Fitting a helical minibinder to a CHRD domain

How does a small helical protein grip a surface where lysines and histidines sit among acidic groups, exposed backbone and scattered greasy side chains? That is the problem posed by this site on a CHRD domain-containing protein from Pseudomonadota.

The target sequence is: MIRRTTLAVILAGFFAVPAFAAKEMPLTINLGAQNDSGETGTATLTPEGHKTKVVIELTNAPAGVAQPAHIHEGTCAKLDKAPKWKLEPVKDGKSTTMVPASLETILKDKTAINVHKSPDEIQVYVACGDIVHSKK

The 90-residue starting binder is: FLQDVIRRREQLEEQIEDNLEMYERFFRNLRRQGIKTRRQRRRDRREFYRQFRRNTREKRRDLKREVREEAREKGYRGLIPIIIRNPLPW

A model of the two together, with the target as the first chain:
Amino acid sequence: MIRRTTLAVILAGFFAVPAFAAKEMPLTINLGAQNDSGETGTATLTPEGHKTKVVIELTNAPAGVAQPAHIHEGTCAKLDKAPKWKLEPVKDGKSTTMVPASLETILKDKTAINVHKSPDEIQVYVACGDIVHSKK
Amino acid sequence: FLQDVIRRREQLEEQIEDNLEMYERFFRNLRRQGIKTRRQRRRDRREFYRQFRRNTREKRRDLKREVREEAREKGYRGLIPIIIRNPLPW
């Protein structure tokens, strides 16, 4: 009696190479109102290759004002005066910027997203959030 | 590869120029407003430029590091000296 052992070739033994190695997941932070502005919202930082897409969404932003925005070194409690990365101004509560640095590079030091009241009042802050990982 | 690096350098320099122009306008307006003394304005301006120069140096160094790492990964090591040593503007 001959037992035929079927050689089962496990085709699942080779898979397509993983599509890509994602560097980092998108990061969303809260922006808190500063100086009683009433402006609050979020910023979402999404890795895109060697760049980072930063989307700011604010509630109660004044109509018709382009509010300057930057990433500063430091925290909202103690920001550097000089900005580190320019963001597109917040217009109608929205800003989208492609920052020419990786998210890893942005996170290398303590940084925060800060929104200024207007081009002529850049010393007045209206919204700020520390760039930190959410716990999830 | 080379065109992407040139574009990233240009974007970085645009960021630097835009920030500088905004704050130079701010400092001129601050003088006109008269809220701060001349000594206070000089101190604020010195602190800003010290931080700005440090930030600029770090941004350029970080970009060079990232480009160098990318070139090694992609097998373009022969291009690193040309890209990094370009004497024209950063």
């Amino acid at each position: 009696m001959i037992r035929r052992t079927t050689l089962a070739v496990i085709l699942a033994g080779f898979f397509a190479v993983p599509a890509f190695a994602a560097k980092e997941m998108p990061l969303t932070i809260n922006l808190g109102a500063q100086n009683d502005s009433g402006e609050t919202g979020t910023a979402t930082l999404t890795p895109e290759g060697h760049k980072t897409k930063v989307v700011i969404e604010l509630t109660n932003a004044p109509a018709g004002v382009a509010q300057p925005a930057h990433i500063h070194e430091g925290t909202c409690a103690k920001l550097d005066k000089a900005p580190k990365w320019k963001l597109e101004p917040v217009k109608d509560g929205k800003s989208t910027t492609m920052v020419p640095a990786s998210l890893e590079t942005i996170l290398k030091d303590k940084t925060a997203i800060n929104v200024h009241k207007s081009p002529d009042e850049i010393q007045v802050y209206v919204a700020c959030g520390d760039i930190v990982h959410s716990k999830k | 590869f080379l065109q992407d690096v040139i574009r990233r350098r240009e974007q970085l320099e645009e960021q630097i120029e835009d920030n500088l122009e905004m704050y130079e306008r701010f400092f001129r307006n601050l003088r006109r407003q008269g809220i701060k003394t001349r000594r206070q304005r000089r101190r604020d301006r010195r602190e800003f430029y010290r931080q700005f120069r440090r930030n600029t140096r770090e941004k350029r160094r970080d970009l060079k590091r990232e480009v160098r790492e990318e070139a090694r990964e992609k097998g373009y090591r022969g291009l690193i000296p040309i890209i990094i040593r370009n004497p024209l503007p950063w």

All structures and binding outcomes here are computed, not measured. Each step mutates the baseline, meaning the best binder so far.

Step 1. Which way does Q15L+Y23V+F26I+F52T move predicted binding? Sharply downward. In the binder's first helix, Q15 hydrogen-bonds to the backbone of target K86, while Y23 and F26 lean on target I122. Leucine cannot make that bond, and the other mutations remove aromatic rings. The variant has no reliable modelled placement, so the cause is uncertain.

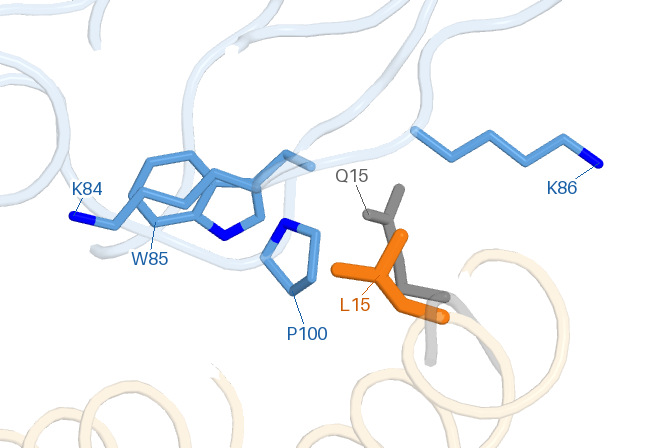
Q15L is shown near target K84, W85, K86 and P100, with the old side chain gray, the new one orange and target residues blue. These views use one predicted model apiece and draw its polar contacts as dashes; the text follows the consensus of the predictions, so the two can differ.

Step 2. Is predicted binding worse or better with Q11D+Q15N? Neither, so the baseline stays. Binder D11 turns a hydrogen bond with target K51 into a salt bridge, and binder N15 still reaches the target's K86 backbone. Shorter polar side chains seem adequate here.

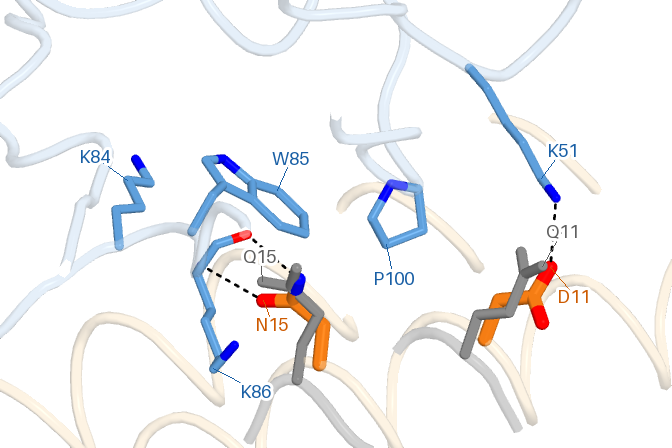
Q11D and Q15N are shown with target K51, W85, K86 and P100.

Step 3. Is F26I predicted to strengthen or weaken binding? It leaves things about the same and is not kept. Isoleucine loses the ring's contact with target Q123 but still meets I122, suggesting that this position does not need an aromatic group.

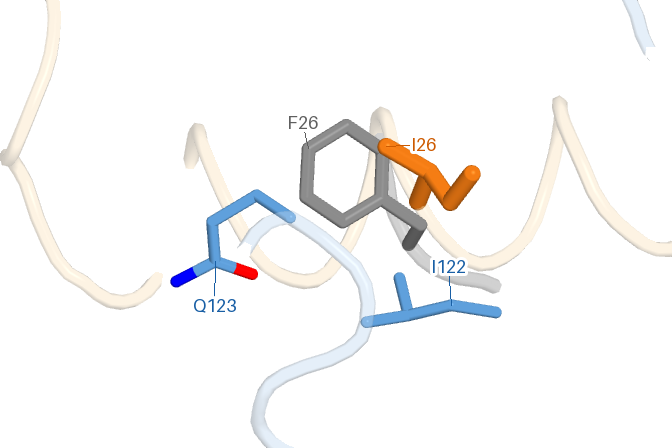
F26I is shown beside target I122 and Q123.

Step 4. In which direction does N55Y+K59D shift modelled binding? Steeply downward. On the binder's second helix, Y55 gains contacts, including a hydrogen bond to target D80. However, binder D59 loses lysine's bond to the target's K84 backbone and only grazes W85, and first-helix contacts also disappear. Local gains may come at the expense of the wider fit.

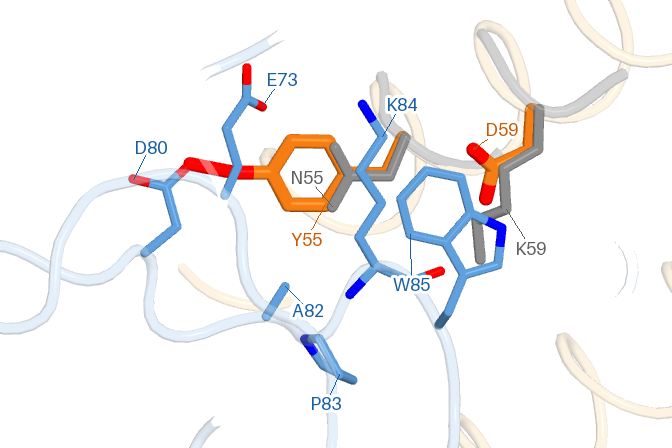
N55Y and K59D are shown with target E73, D80, A82, K84 and W85.

Step 5. Does F26I+D44P+E47F+Q51S make expected binding worse or better? Worse. Serine loses the hydrogen bonds from binder Q51 to the backbone of target K81 and A82, and binder F47 gives up the contact with K81. Proline may also disturb the second helix. Since F26I alone is neutral, suspicion falls on its companions.

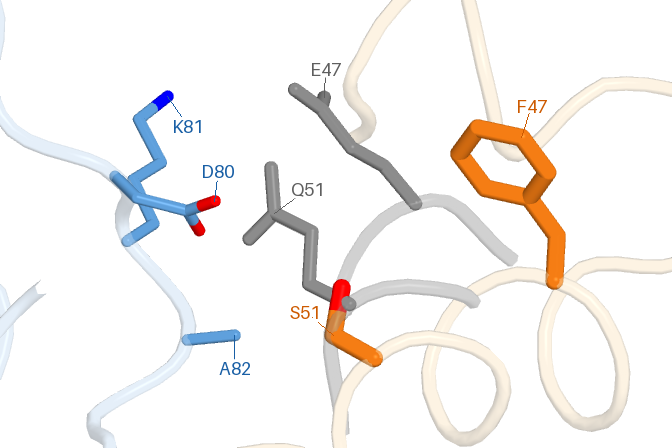
Q51S and E47F are shown near target D80, K81 and A82.

Step 6. Should L12F+D18N+Y23H+F26Y strengthen or weaken binding? It is predicted to weaken it greatly. Binder position 12 leaves target W85, and position 23 leaves target P83 and I122. Binder Y26 additionally reaches target K81, but the whole binder shifts, making blame hard to assign.

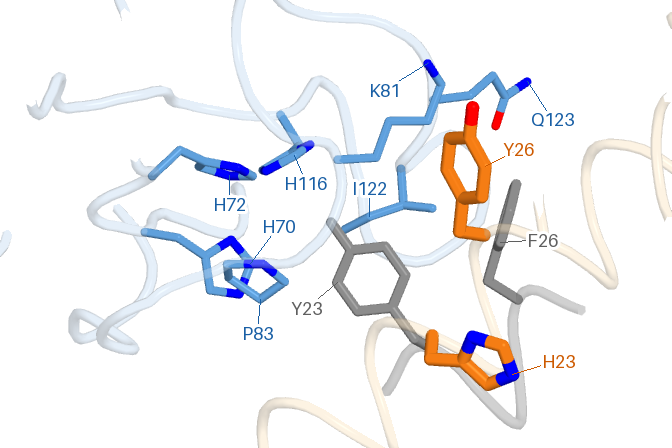
F26Y and Y23H are shown with target H70, K81, P83, I122 and Q123.

Step 7. Which way does predicted binding go with M22E? Upward, giving a new baseline. Methionine rests against target H70 and I122, whereas glutamate hydrogen-bonds to H70 and contacts K86. An acid plausibly suits this spot between a histidine and a lysine. Neighbouring binder Y23 also gains contact with target H70.

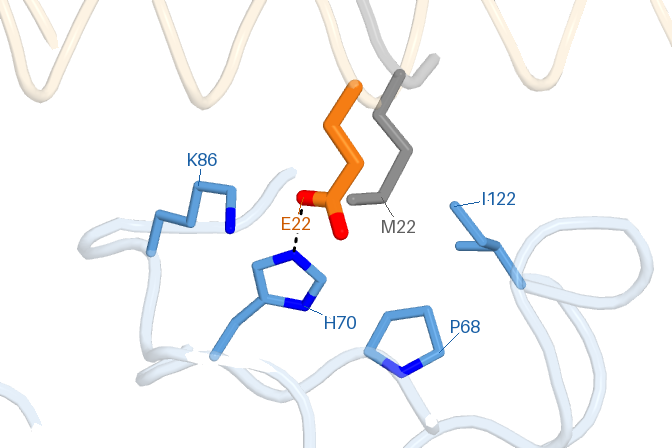
M22E is shown among target P68, H70, K86 and I122.

Step 8. Is modelled binding worse or better with N29D+Q33M+D44Y+R54E? Far worse. In the baseline, binder N29 hydrogen-bonds to target D120, and binder R54 forms a salt bridge with target D80. Both become acids facing acids, so repulsion is plausible, though no trustworthy bound arrangement emerges to confirm it.

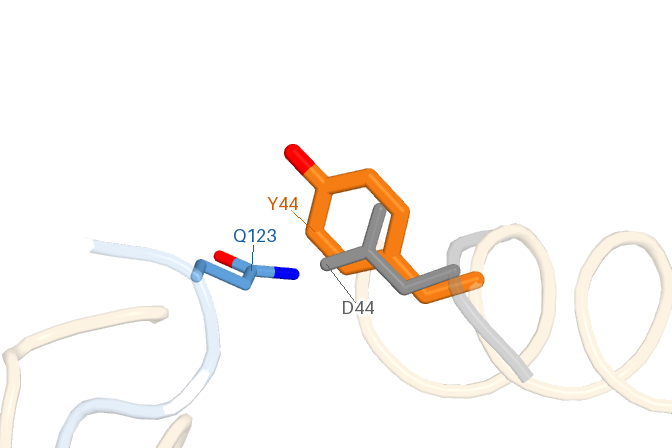
D44Y is shown near target Q123, with the variant laid onto the baseline's pose.

Step 9. Is N19Y+Y23F+F26L+E66D predicted to strengthen or weaken binding? To weaken it severely. Binder F23 loses tyrosine's contacts with target H70, P83 and I122, while the shorter binder D66 keeps a hydrogen bond to target T105 but not S102. The tyrosine hydroxyl may matter, although this combination cannot isolate it.

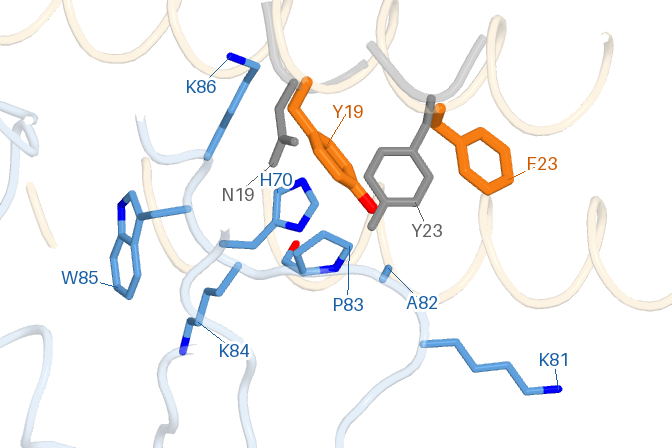
N19Y and Y23F are shown with target H70, K81, P83 and K86.

Step 10. Where does R54Y take predicted binding? Downward. The salt bridge to target D80 disappears, and tyrosine finds no lasting partner. Binder Q51 also loses its hydrogen bonds to the backbone of target K81 and A82, suggesting that arginine helps hold the second helix against this loop.

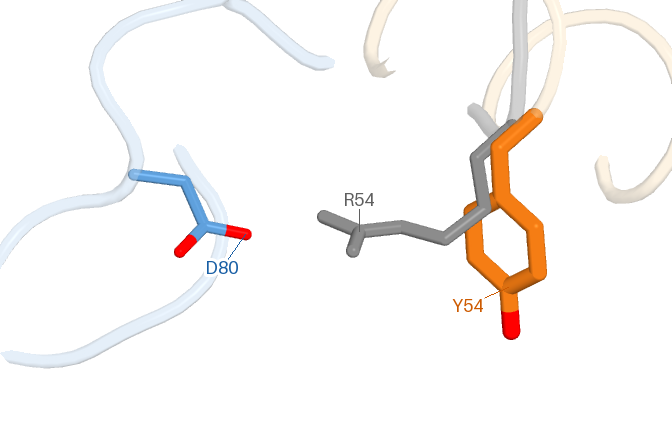
R54Y is shown beside target D80.

Step 11. Is expected binding worse or better with F26H+K59T? Better, and both mutations join the baseline. Binder H26 still touches target I122 and Q123, and binder T59 stays against target K84 and W85 without lysine's backbone bond. Elsewhere, binder E22 gains a salt bridge to target K86, and binder Q11 bonds to the target's M98 backbone. Removing positive charge near K84 may help, but neither mutation is tested alone.

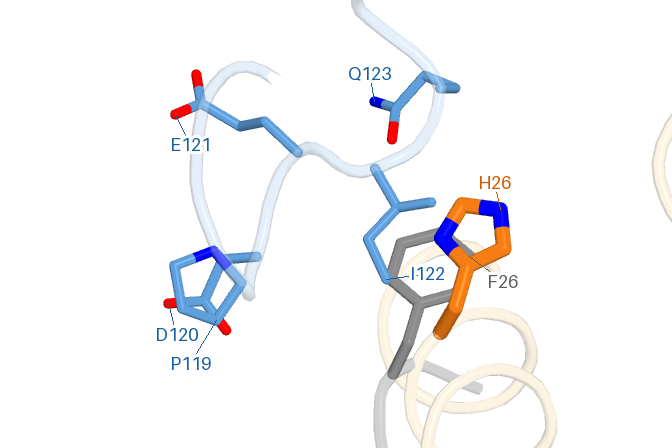
F26H is shown beside the target loop from P119 to Q123.

Step 12. Does R8Y+F48L+R65S+E66H strengthen or weaken modelled binding? It weakens it greatly. Binder R65 and E66 hydrogen-bond to target T105, with E66 also reaching S102, and their replacements make none of these bonds. That loss is a plausible cause, though binder Y8 also gives up contact with target H50. Binder L48 remains against target A82.

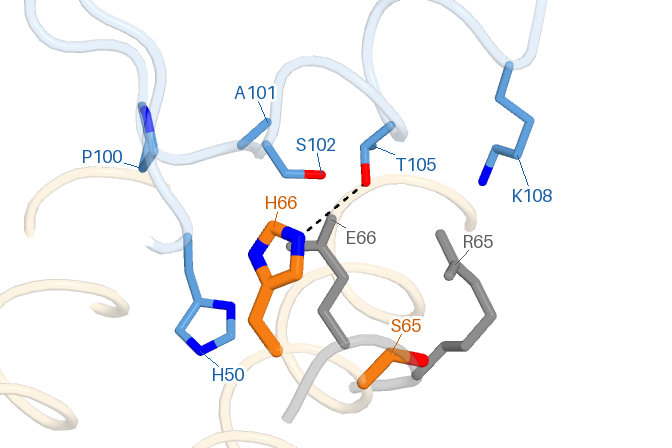
E66H and R65S are shown with target H50, S102, T105 and K108.

Step 13. In which direction does H26L+K36G move predicted binding? Neither way, and the baseline stands. Leucine meets target I122 and Q123 just as histidine does. Glycine removes a positive charge in a binder loop near target K81, but relieving that possible repulsion brings no evident net benefit.

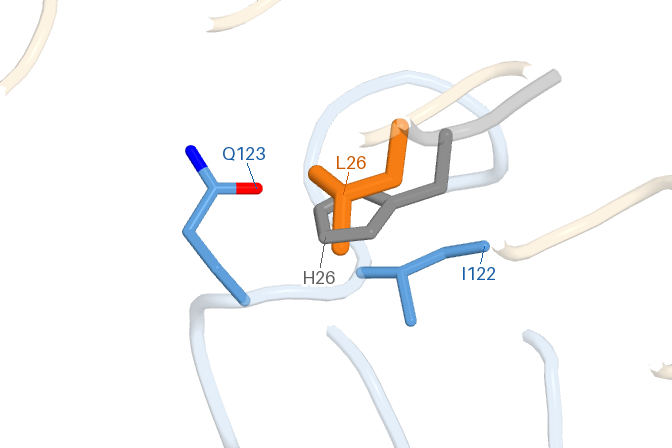
H26L is shown with target I122 and Q123.

Step 14. Is computed binding worse or better with Y23H+E70Y? Worse. Binder H23 keeps contact with target P83 but loses H70 and I122, while binder position 70 touches target H50 before and after. The smaller ring at position 23 therefore looks the likelier cause.

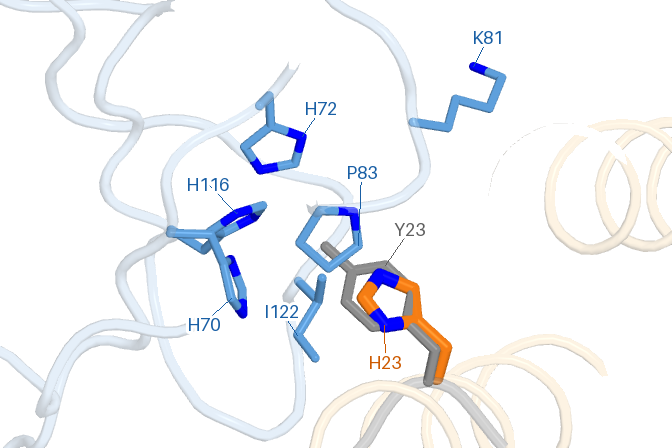
Y23H is shown among target H70, K81, P83 and I122.

Step 15. Is L12V+F48W predicted to strengthen or weaken binding? Neither, so it is set aside. Binder V12 adds target W85 to its P100 contact, and binder W48 spreads from target A82 onto K81 and P83. Losses elsewhere, including binder Q11's bond to the target's M98 backbone, may offset the added surface.

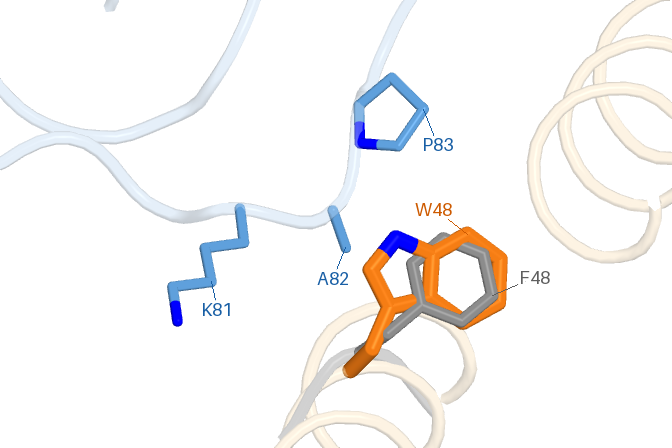
F48W is shown beside target K81, A82 and P83.

Step 16. Which way does I16D+H26L+L30E+P87L shift modelled binding? Upward, and all four mutations enter the baseline. Binder L26 keeps the contacts with target I122 and Q123, binder E30 loses leucine's contact with Q123, and binder positions 16 and 87 have no stable target partner either way. Binder Q15 gains contact with target W85 and a bond to the K84 backbone. The mutated residues' own contacts do not explain the gain, which may be indirect.

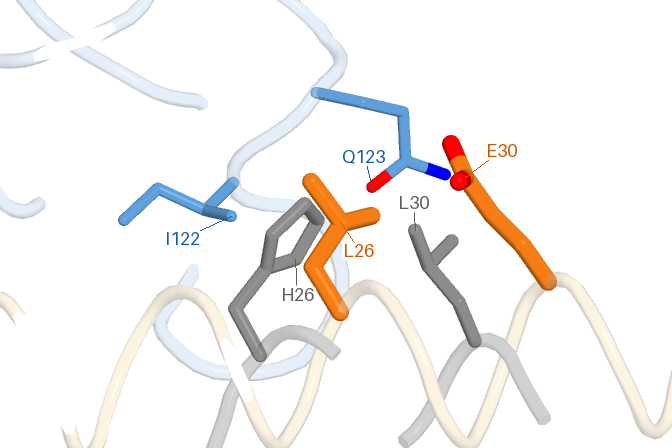
H26L and L30E are shown near target I122 and Q123.

Step 17. Is predicted binding worse or better with Q11M+Q51I+E58N+E69Q? About the same, leaving the baseline in place. Binder M11 lies against target M98 and P100, and binder I51 against target D80 and A82, so nonpolar contact may compensate for their lost backbone bonds. Binder N58 gives up both a salt bridge to target K84 and possible repulsion from target E73 and D109.

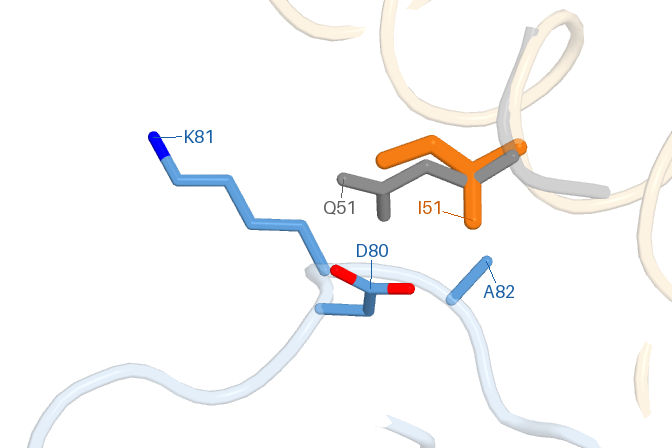
Q51I is shown with target D80, K81 and A82.

Step 18. Does the binder mutation E73H strengthen or weaken predicted binding? It makes little difference and is not kept. Histidine loses glutamate's hydrogen bond to target H50 without finding another partner, so that bond appears dispensable.

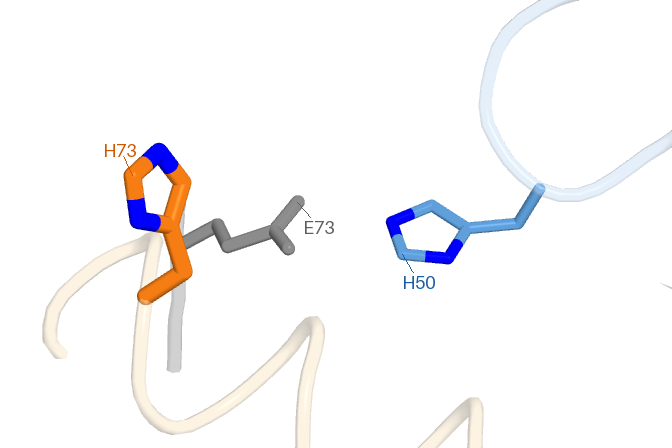
Binder E73H is shown near target H50.

The best design is the one from step 16, which carries I16D+M22E+F26L+L30E+K59T+P87L relative to the start. It is predicted to bind far better than the starting binder, with a confidently modelled interface.

Its sequence is: FLQDVIRRREQLEEQDEDNLEEYERLFRNERRQGIKTRRQRRRDRREFYRQFRRNTRETRRDLKREVREEAREKGYRGLIPIIIRNLLPW

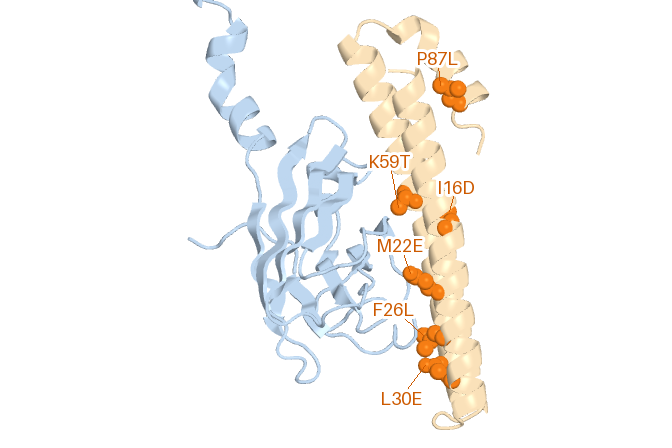
The final complex is shown with the target pale blue, the binder pale orange and side chains that differ from the start as orange spheres.

What, then, does this target want? On the binder's first helix, the predictions favor glutamate at 22, between target H70 and K86, and tyrosine at 23, against target P83 and I122. Every variant replacing that tyrosine fares worse, though always alongside other mutations. Binder position 15 suits an amide that reaches the target backbone, while 26 accepts several side chains that touch target I122.

On the second helix, they favor arginine at 54 facing target D80 and, less certainly, threonine at 59 against target K84 and W85 and glutamate at 66 reaching target S102 and T105. They argue against placing acids opposite target D80 or D120, shortening side chains until they lose their partners, and assuming that a bigger ring with more contacts makes a better binder.